The target is a protein annotated as group-specific protein, of which the chain used here may be a single domain. Its binding site is a mostly helical surface that mixes hydrophobic and acidic side chains, bordered by a strand and a loop near the N-terminus.

Target sequence: MEEIMFDPTAFDNLKVIVEGAVYDFDLHGDILVTDRKDMMDLASLSRIYHISFQLTEPFEPLVEATFSLSVDAKNLSGEILEVPQFTPGCEMKLAFSFPLEQPEVKCEEIETLMRSIWGKERMIMQKVSYEYNKQAISYHNKVEVLFQKAITEDHVDDLIAVISHMIETVRTIQHFLQK

The starting binder is a helical minibinder of 90 residues: MTERQRRRIEFLRYFAFSALYSVVWAVRGSPRLKRKFKEAARAIREDPNFDVGVLEALRREFEGDPELAPLLRKTLRAARRLARAQARAR

A model of the two together, with the target as the first chain:
């Protein structure tokens, strides 16, 4: 094993595993990948990776799921410099986006639903939006599930399970919205 | 083969697979071509005897394509890393 190797950072390793798991589901026809972004914010020296997908057969209303992984300048610098005592970690965020009627009524029900899926201690945030000046108001909801602990390479198997669980969450949200 | 070697080979397999799926993502307006790249991606993922020569041929075929050529070069580098790691584990 005498090859000179560039070792990926923890962020790159976690991104590759998540991306591969999502692509496996797309390859097998369970989902359709709808967006990918890998971004560097030079002002804050942070990096964020997004991958978005939906179910292969469209159910109305359409629900788009997004997995996000981010790292800030402190964690990124520690990985590049290979500081022995620094354990790199990433932030994970999940999002589910869909059209919504009657957000004043439905958002509390959605929060309860999301806590039943992801755990009662999970931070659930909802951002409701609409286009101003349209004749008919149509709301859009982005539901975010926030995780408080940093994600490391020790969590690889957990990340694969998260992708599977996100797919089931999309199905659950779609059934809820069809009521 | 050690557990560490096995984990590194599986990581390199995911890396090569993801790199090729970026080509699948980049293909536009050709379902036939997209299927061709998906078949190659499946082979990387599932065939323990995947032939890197398949990717060498695809790189040559699309060397003049400004969108696909860089992605195929990245994919070929990734596949060669995987092949070397597999050879060393024997």
């Amino acid at each position: 094993m005498e090859e000179i190797m560039f070792d990926p950072t923890a962020f790159d390793n976690l991104k590759v595993i998540v991306e591969g798991a999502v692509y496996d589901f797309d390859l097998h026809g369970d989902i359709l990948v709808t967006d990918r972004k890998d971004m560097m914010d030079l002002a804050s020296l942070s990096r964020i990776y997004h991958i978005s997908f939906q179910l292969t057969e469209p159910f109305e209303p359409l629900v788009e799921a997004t997995f996000s992984l981010s790292v800030d300048a402190k964690n990124l610098s520690g990985e590049i410099l290979e500081v022995p005592q620094f354990t790199p970690g990433c932030e994970m965020k999940l999002a589910f986006s869909f059209p919504l009627e009657q957000p004043e009524v439905k958002c509390e029900e959605i929060e309860t639903l999301m806590r039943s899926i992801w755990g009662k201690e999970r931070m659930i945030m909802q951002k409701v939006s609409y286009e101003y000046n349209k004749q008919a108001i149509s709301y859009h909801n982005k539901v975010e599930v926030l995780f408080q602990k940093a994600i490391t390479e020790d969590h690889v198997d957990d990340l694969i399970a998260v992708i599977s669980h996100m797919i089931e969450t999309v199905r659950t949200i779609q059934h809820f919205l069809q009521k | 083969m050690t557990e560490r070697q096995r984990r590194r080979i599986e990581f390199l397999r995911y890396f090569a697979f993801s790199a090729l799926y970026s080509v699948v993502w980049a293909v536009r307006g050709s379902p036939r071509l997209k299927r061709k790249f998906k078949e190659a991606a499946r082979a990387i993922r599932e065939d323990p005897n995947f032939d890197v020569g398949v990717l060498e041929a695809l790189r040559r075929e699309f060397e003049g394509d400004p969108e696909l050529a860089p992605l195929l070069r990245k994919t070929l580098r990734a596949a060669r890393r995987l092949a070397r790691a597999q050879a060393r584990a024997r």

All structures and binding effects described here are computed predictions, not measurements. Each mutant is made from and compared with the reference, meaning the best design so far, which at first is the starting binder.

## S22D

Ser22, on the binder's first helix, hydrogen bonds to target Arg36. In the prediction, S22D appears to improve binding greatly. Asp22 turns that contact into a salt bridge, and pairing a full negative charge with the arginine probably accounts for the gain. This mutant becomes the reference.

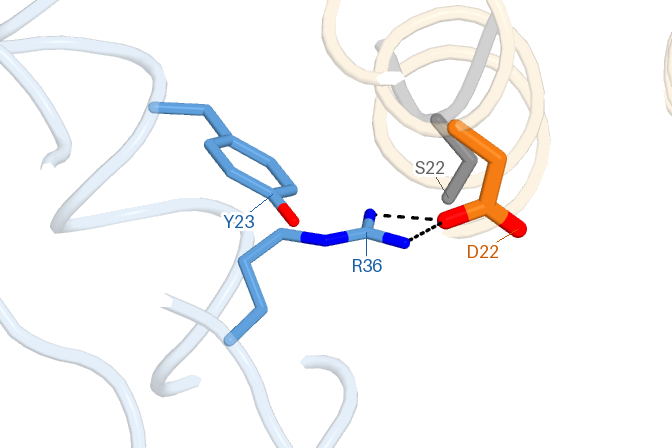
S22D is shown with the old side chain in gray, the new one in orange, and target Tyr23 and Arg36 in blue. In every panel, a dashed line is a polar contact in that particular model; a bond that most other predictions lack is treated as absent in the text.

## K38R

Lys38, on the binder's second helix, forms a salt bridge with target Asp26 and rests against target Leu27. Should K38R be adopted, the target is expected to be held more weakly. Arg38 keeps both interactions and adds hydrogen bonds to the backbone of the same residues, so the contacts do not explain the loss. Lys38 stays.

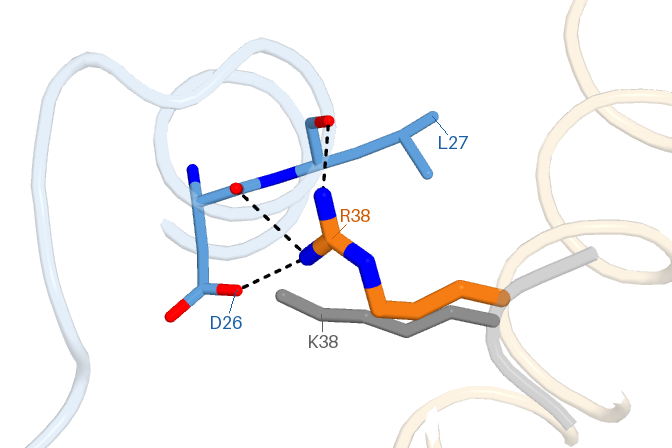
K38R is shown beside target Asp26 and Leu27.

## Y21P

Binder Tyr21, in the first helix, lies against target Tyr23 and Asp26 and hydrogen bonds to Asp26 and the backbone of Leu27. Y21P is predicted to leave the binder far less able to bind. The mutant cannot be placed on the target with confidence. Proline removes the ring and hydroxyl and lacks the amide hydrogen a helix needs, so it probably costs both contacts and local structure.

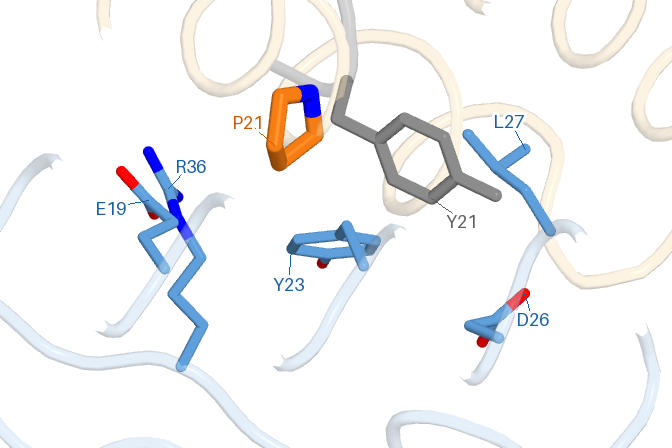
Y21P is shown with target Glu19, Tyr23, Asp26, Leu27 and Arg36.

## V24L

Val24, in the binder's first helix, has no consistent contact with the target. Modelled in the complex, the V24L mutant is seemingly a much weaker binder. Leu24 makes no lasting contact either, so the interface offers no explanation. The larger side chain may disturb how the binder's own helices fit together.

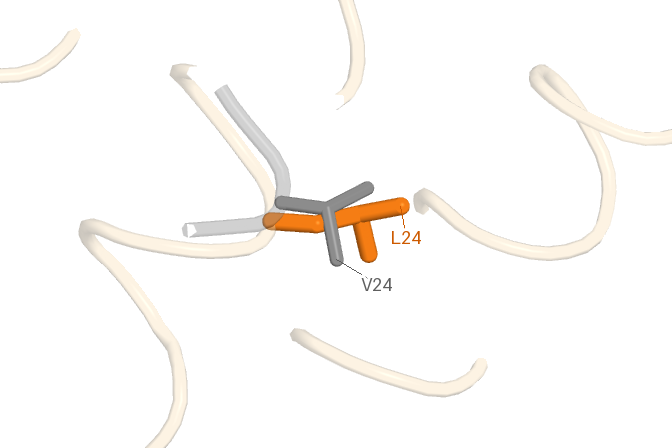
V24L is shown with no target residue near enough to draw.

## R45A

Arg45, on the binder's second helix, lies against target Asp24 and forms a salt bridge with it. If the binder carries R45A, it is predicted to bind far less strongly. No reliable bound arrangement emerges. Alanine has neither the reach nor the charge to pair with the aspartate, which suggests that this bridge helps anchor the binder.

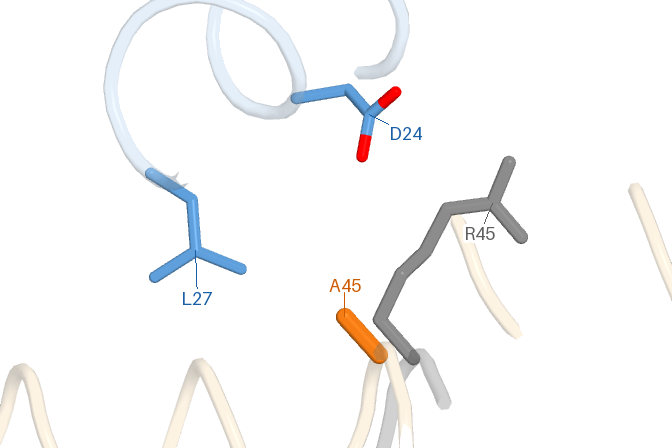
R45A is shown beside target Asp24 and Leu27.

## Y21F

Y21F keeps the ring of binder Tyr21 and removes only the hydroxyl, the group able to hydrogen bond to target Asp26 and the Leu27 backbone. The mutation appears to impair predicted binding severely, and the binder's position becomes uncertain. Since phenylalanine fits a helix well enough, the likely cause is the lost hydrogen bonding, which proline also gives up.

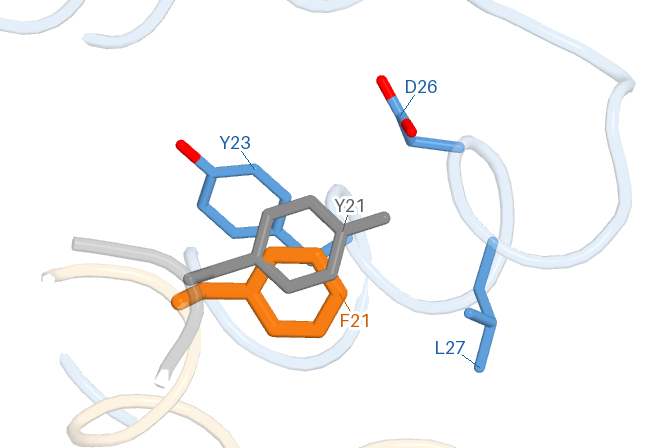
Y21F is shown with target Tyr23, Asp26 and Leu27.

## D22Q

Binder Asp22 holds the salt bridge to target Arg36. With D22Q, the target is expected to be held much more weakly. Gln22 still touches the arginine but cannot pair with its charge, and binder Trp25 loses its own contact with that residue. A neutral polar group seems a poor substitute for the carboxylate.

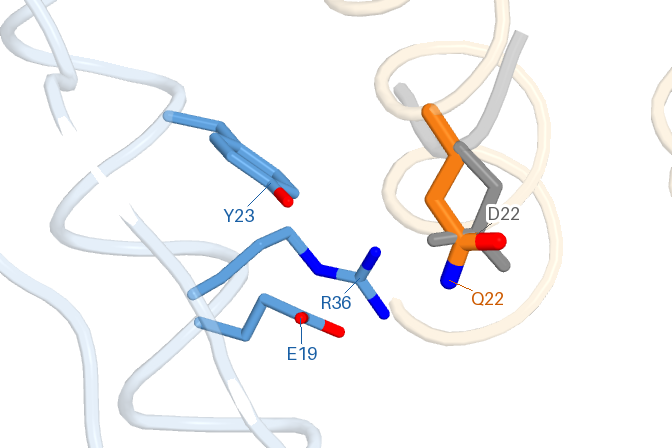
D22Q is shown with target Glu19, Tyr23 and Arg36.

## R42I

Arg42, on the binder's second helix, leans on target Leu27 and hydrogen bonds to its backbone. R42I is computed to leave the binder much less able to bind. Ile42 preserves the contact with the leucine but has no side-chain donor for the hydrogen bond, so hydrophobic contact alone is apparently not enough here.

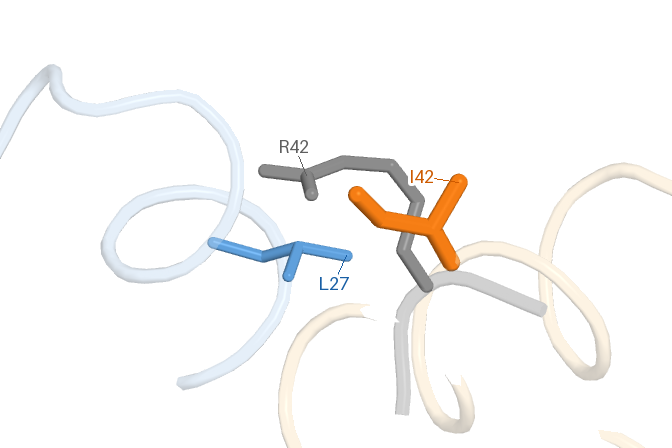
R42I is shown next to target Leu27.

## F17N

Phe17, in the binder's first helix, spreads over target Gly20, Tyr23, Asp24 and Leu27. The modelled F17N mutant is a far weaker binder. The binder shifts, leaving Asn17 against target Val16, and binder Phe11, Tyr14 and Phe15 lose some of their former contacts. The ring probably fills the space over the glycine and seats the helix in a way a small amide cannot.

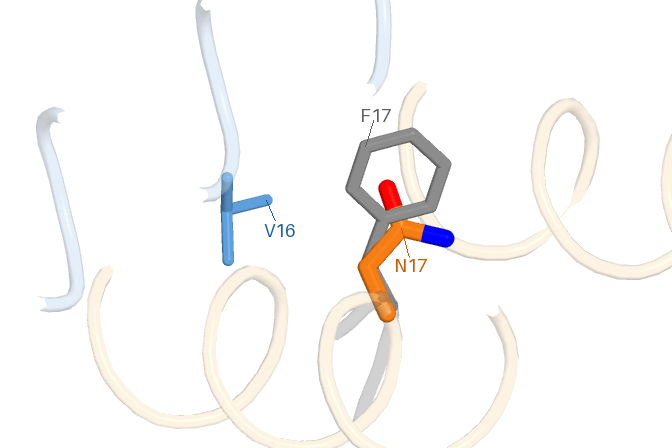
F17N is shown near target Val16, with the old binder laid onto the new pose.

## Y14L

Tyr14, a turn earlier on the same binder helix, sits against target Gly20. If the binder carries Y14L, it is predicted to bind far more strongly. Leu14 only grazes target Val16 and Gly20, while binder Lys38 gains a hydrogen bond to the target's Asp26 backbone and binder Phe15 leaves Val16. These contacts hardly explain so large a gain, though a smaller, helix-favoring side chain may let the binder settle better. The reference now carries S22D and Y14L.

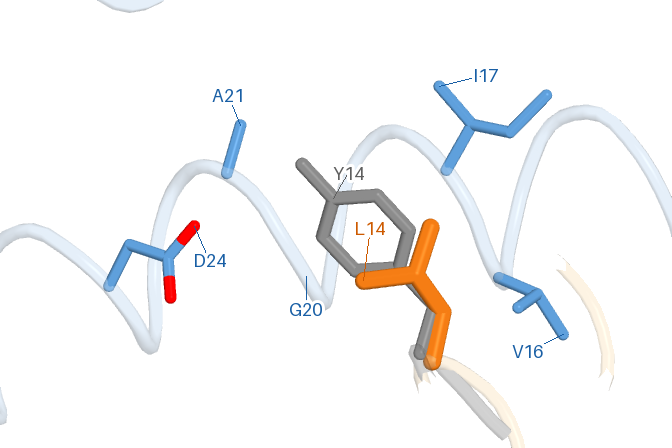
Y14L is shown with target Val16, Ile17, Gly20, Ala21 and Asp24.

## L12F

Leu12, in the binder's first helix, makes no persistent target contact in this reference. L12F appears to have essentially no effect on predicted binding. Phe12 also finds no regular partner, so its extra bulk probably goes unused, and Leu12 is kept.

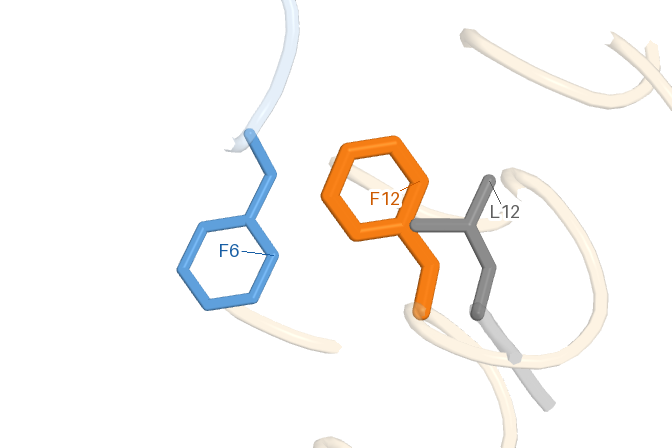
L12F is shown near target Phe6.

## D22I

D22I puts a branched hydrophobic residue where binder Asp22 pairs with target Arg36. Should it be adopted, the target is expected to be held far more weakly. Ile22 lies against the arginine without a salt bridge, and binder Ser18 loses its hydrogen bond to target Glu19. Added packing elsewhere does not compensate. Taken with serine and glutamine, this points to negative charge as what position 22 needs.

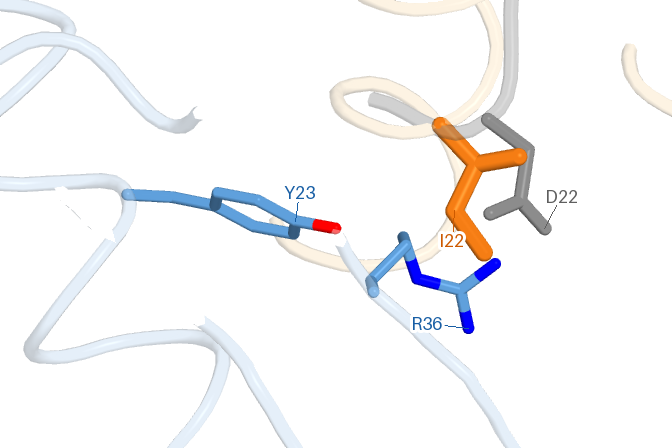
D22I is shown beside target Tyr23 and Arg36.

## F11L

Phe11, in the binder's first helix, contacts target Asn13 and Val16. F11L is predicted to leave the binder better able to bind. Leu11 touches target Asn13 and Ile17, binder Leu14 settles onto target Val16, and binder Phe15 reaches target Pro8 and Asp12. In exchange, binder Phe17 leaves target Asp24 and binder Lys38 loses its backbone hydrogen bond. The smaller residue may let this end of the helix fit more closely. F11L joins the reference.

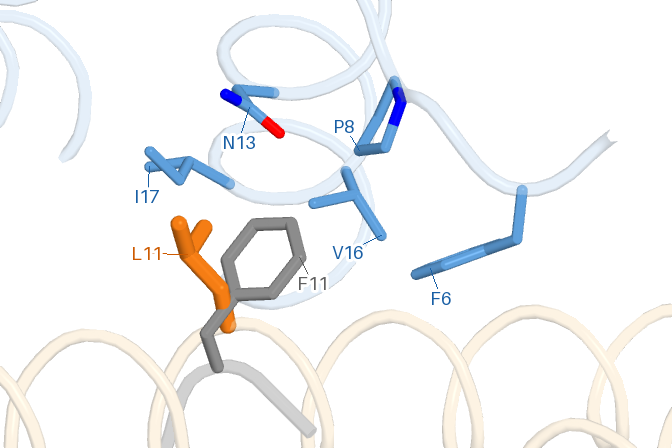
F11L is shown with target Phe6, Pro8, Asn13, Val16 and Ile17.

## F15H

Binder Phe15 now touches target Phe6, Pro8, Asp12 and Val16. Modelled with the target, the F15H mutant is seemingly no different as a binder. His15 gives up Phe6, keeps the others and hydrogen bonds to target Asn13, possibly an even trade. The reference is unchanged.

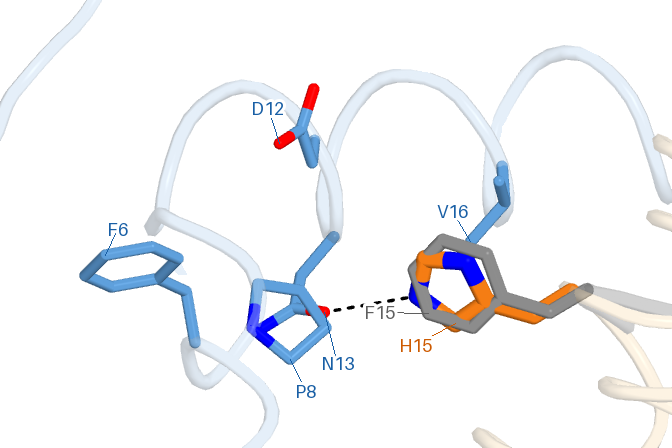
F15H is shown with target Phe6, Pro8, Asp12, Asn13 and Val16.

## L12A

In the current reference, binder Leu12 rests against target Phe6. With L12A, the binder is predicted to bind about as strongly. Ala12 has no stable contact, and binder Arg81 also parts from Phe6, which suggests that these peripheral contacts contribute little. Leu12 stays.

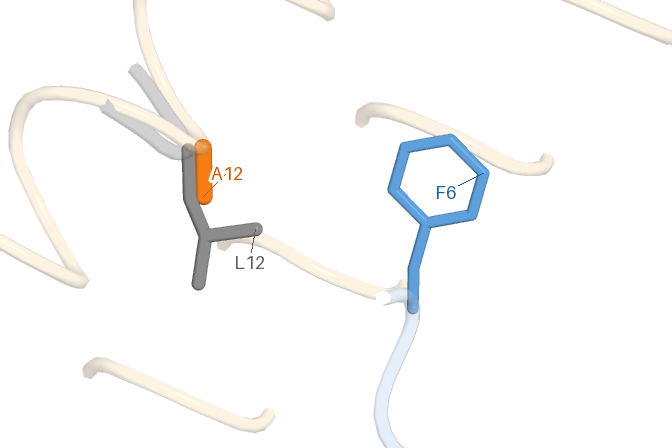
L12A is shown near target Phe6.

## F15N

F15N replaces the binder ring lying on target Phe6, Pro8, Asp12 and Val16 with a small amide. It appears to leave computed binding about the same. Asn15 merely brushes Val16, and binder Leu12 and Arg81 both lose Phe6. Phe15 is retained, but its broad contact seems dispensable, unlike that of binder Phe17.

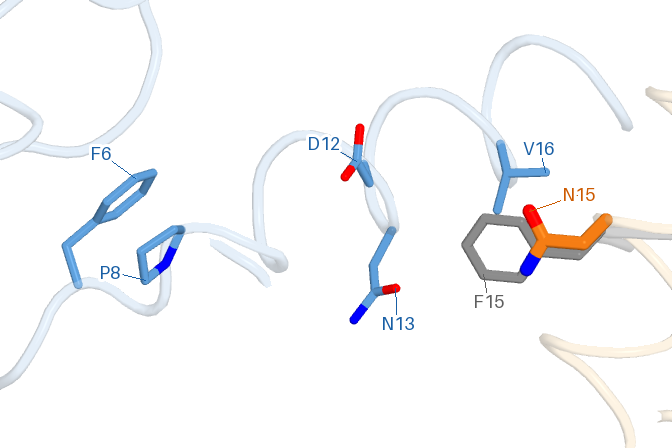
F15N is shown with target Phe6, Pro8, Asp12, Asn13 and Val16.

## R81W

Arg81, on the binder's fourth helix, touches target Phe6. Should R81W be adopted, the target is expected to be held about equally tightly. Trp81 covers target Glu3 and Met5 as well as Phe6, but more contact with this N-terminal stretch apparently adds little. The mutation is not carried forward.

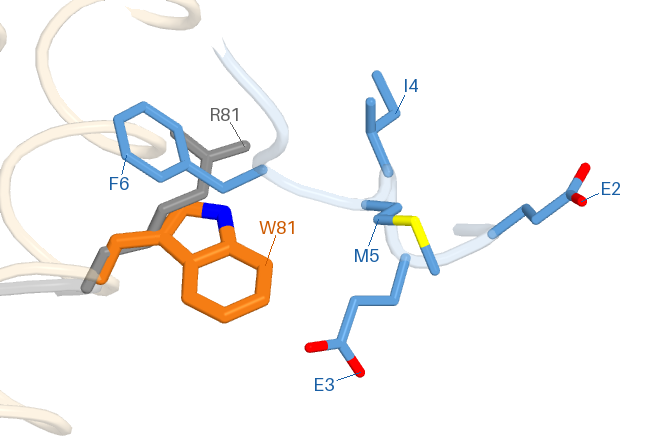
R81W is shown with target Glu2, Glu3, Ile4, Met5 and Phe6.

## L11M

Binder Leu11 sits against target Asn13 and Ile17. L11M is predicted to leave the binder about as able to bind as before. Met11 touches the same residues, suggesting that either aliphatic side chain fits a spot less suited to phenylalanine. Leu11 stays.

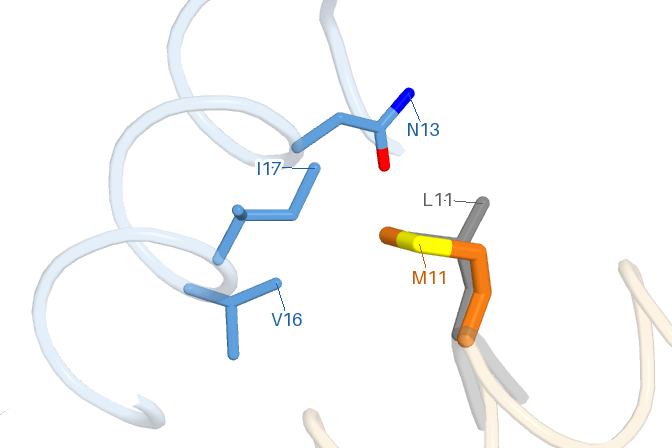
L11M is shown with target Asn13, Val16 and Ile17.

## What the target wants

The best design of the series carries S22D, Y14L and F11L. It has a confidently modelled interface and is predicted to bind far better than the starting binder.

Final sequence: MTERQRRRIELLRLFAFSALYDVVWAVRGSPRLKRKFKEAARAIREDPNFDVGVLEALRREFEGDPELAPLLRKTLRAARRLARAQARAR

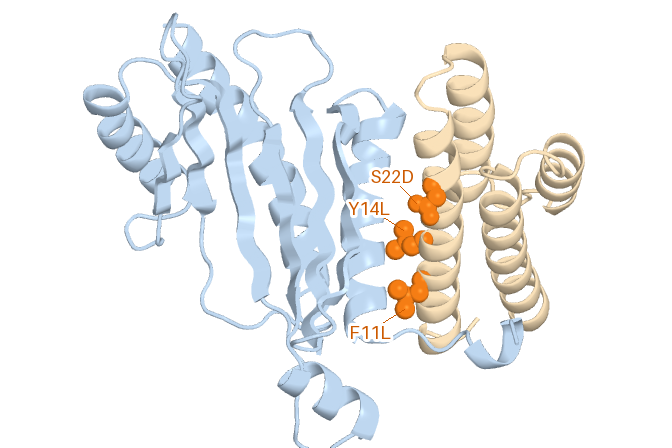
The whole final complex is shown with the target in pale blue, the binder in pale orange, and side chains that differ from the start as orange spheres.

The predictions favor an aromatic center surrounded by specific polar pairings. On the binder's first helix, that means Phe17 over target Gly20, Tyr23 and Leu27, Tyr21 with its hydroxyl at target Asp26 and the Leu27 backbone, and a negatively charged Asp22 opposite target Arg36. On the second helix they favor long basic side chains: Lys38 at target Asp26, Arg42 at the target's Leu27 backbone, and Arg45 at target Asp24. Binder Trp25 lies along the target strand, though no mutant tests it.

At binder positions 11 and 14, the predictions prefer leucine to the original aromatic residues, with methionine serving about as well at 11. Binder positions 12, 15 and 81, near the target's N-terminal loop, accept the substitutions tried without clear gain or loss.

The changes to avoid in the binder, on these predictions, are removing the charge at 22 or 45, giving up side-chain hydrogen bonding at 21 or 42, and putting a small polar residue at 17. Even the conservative K38R and V24L are computed to weaken binding, so neither chemical similarity nor added contact guarantees that a mutation is safe.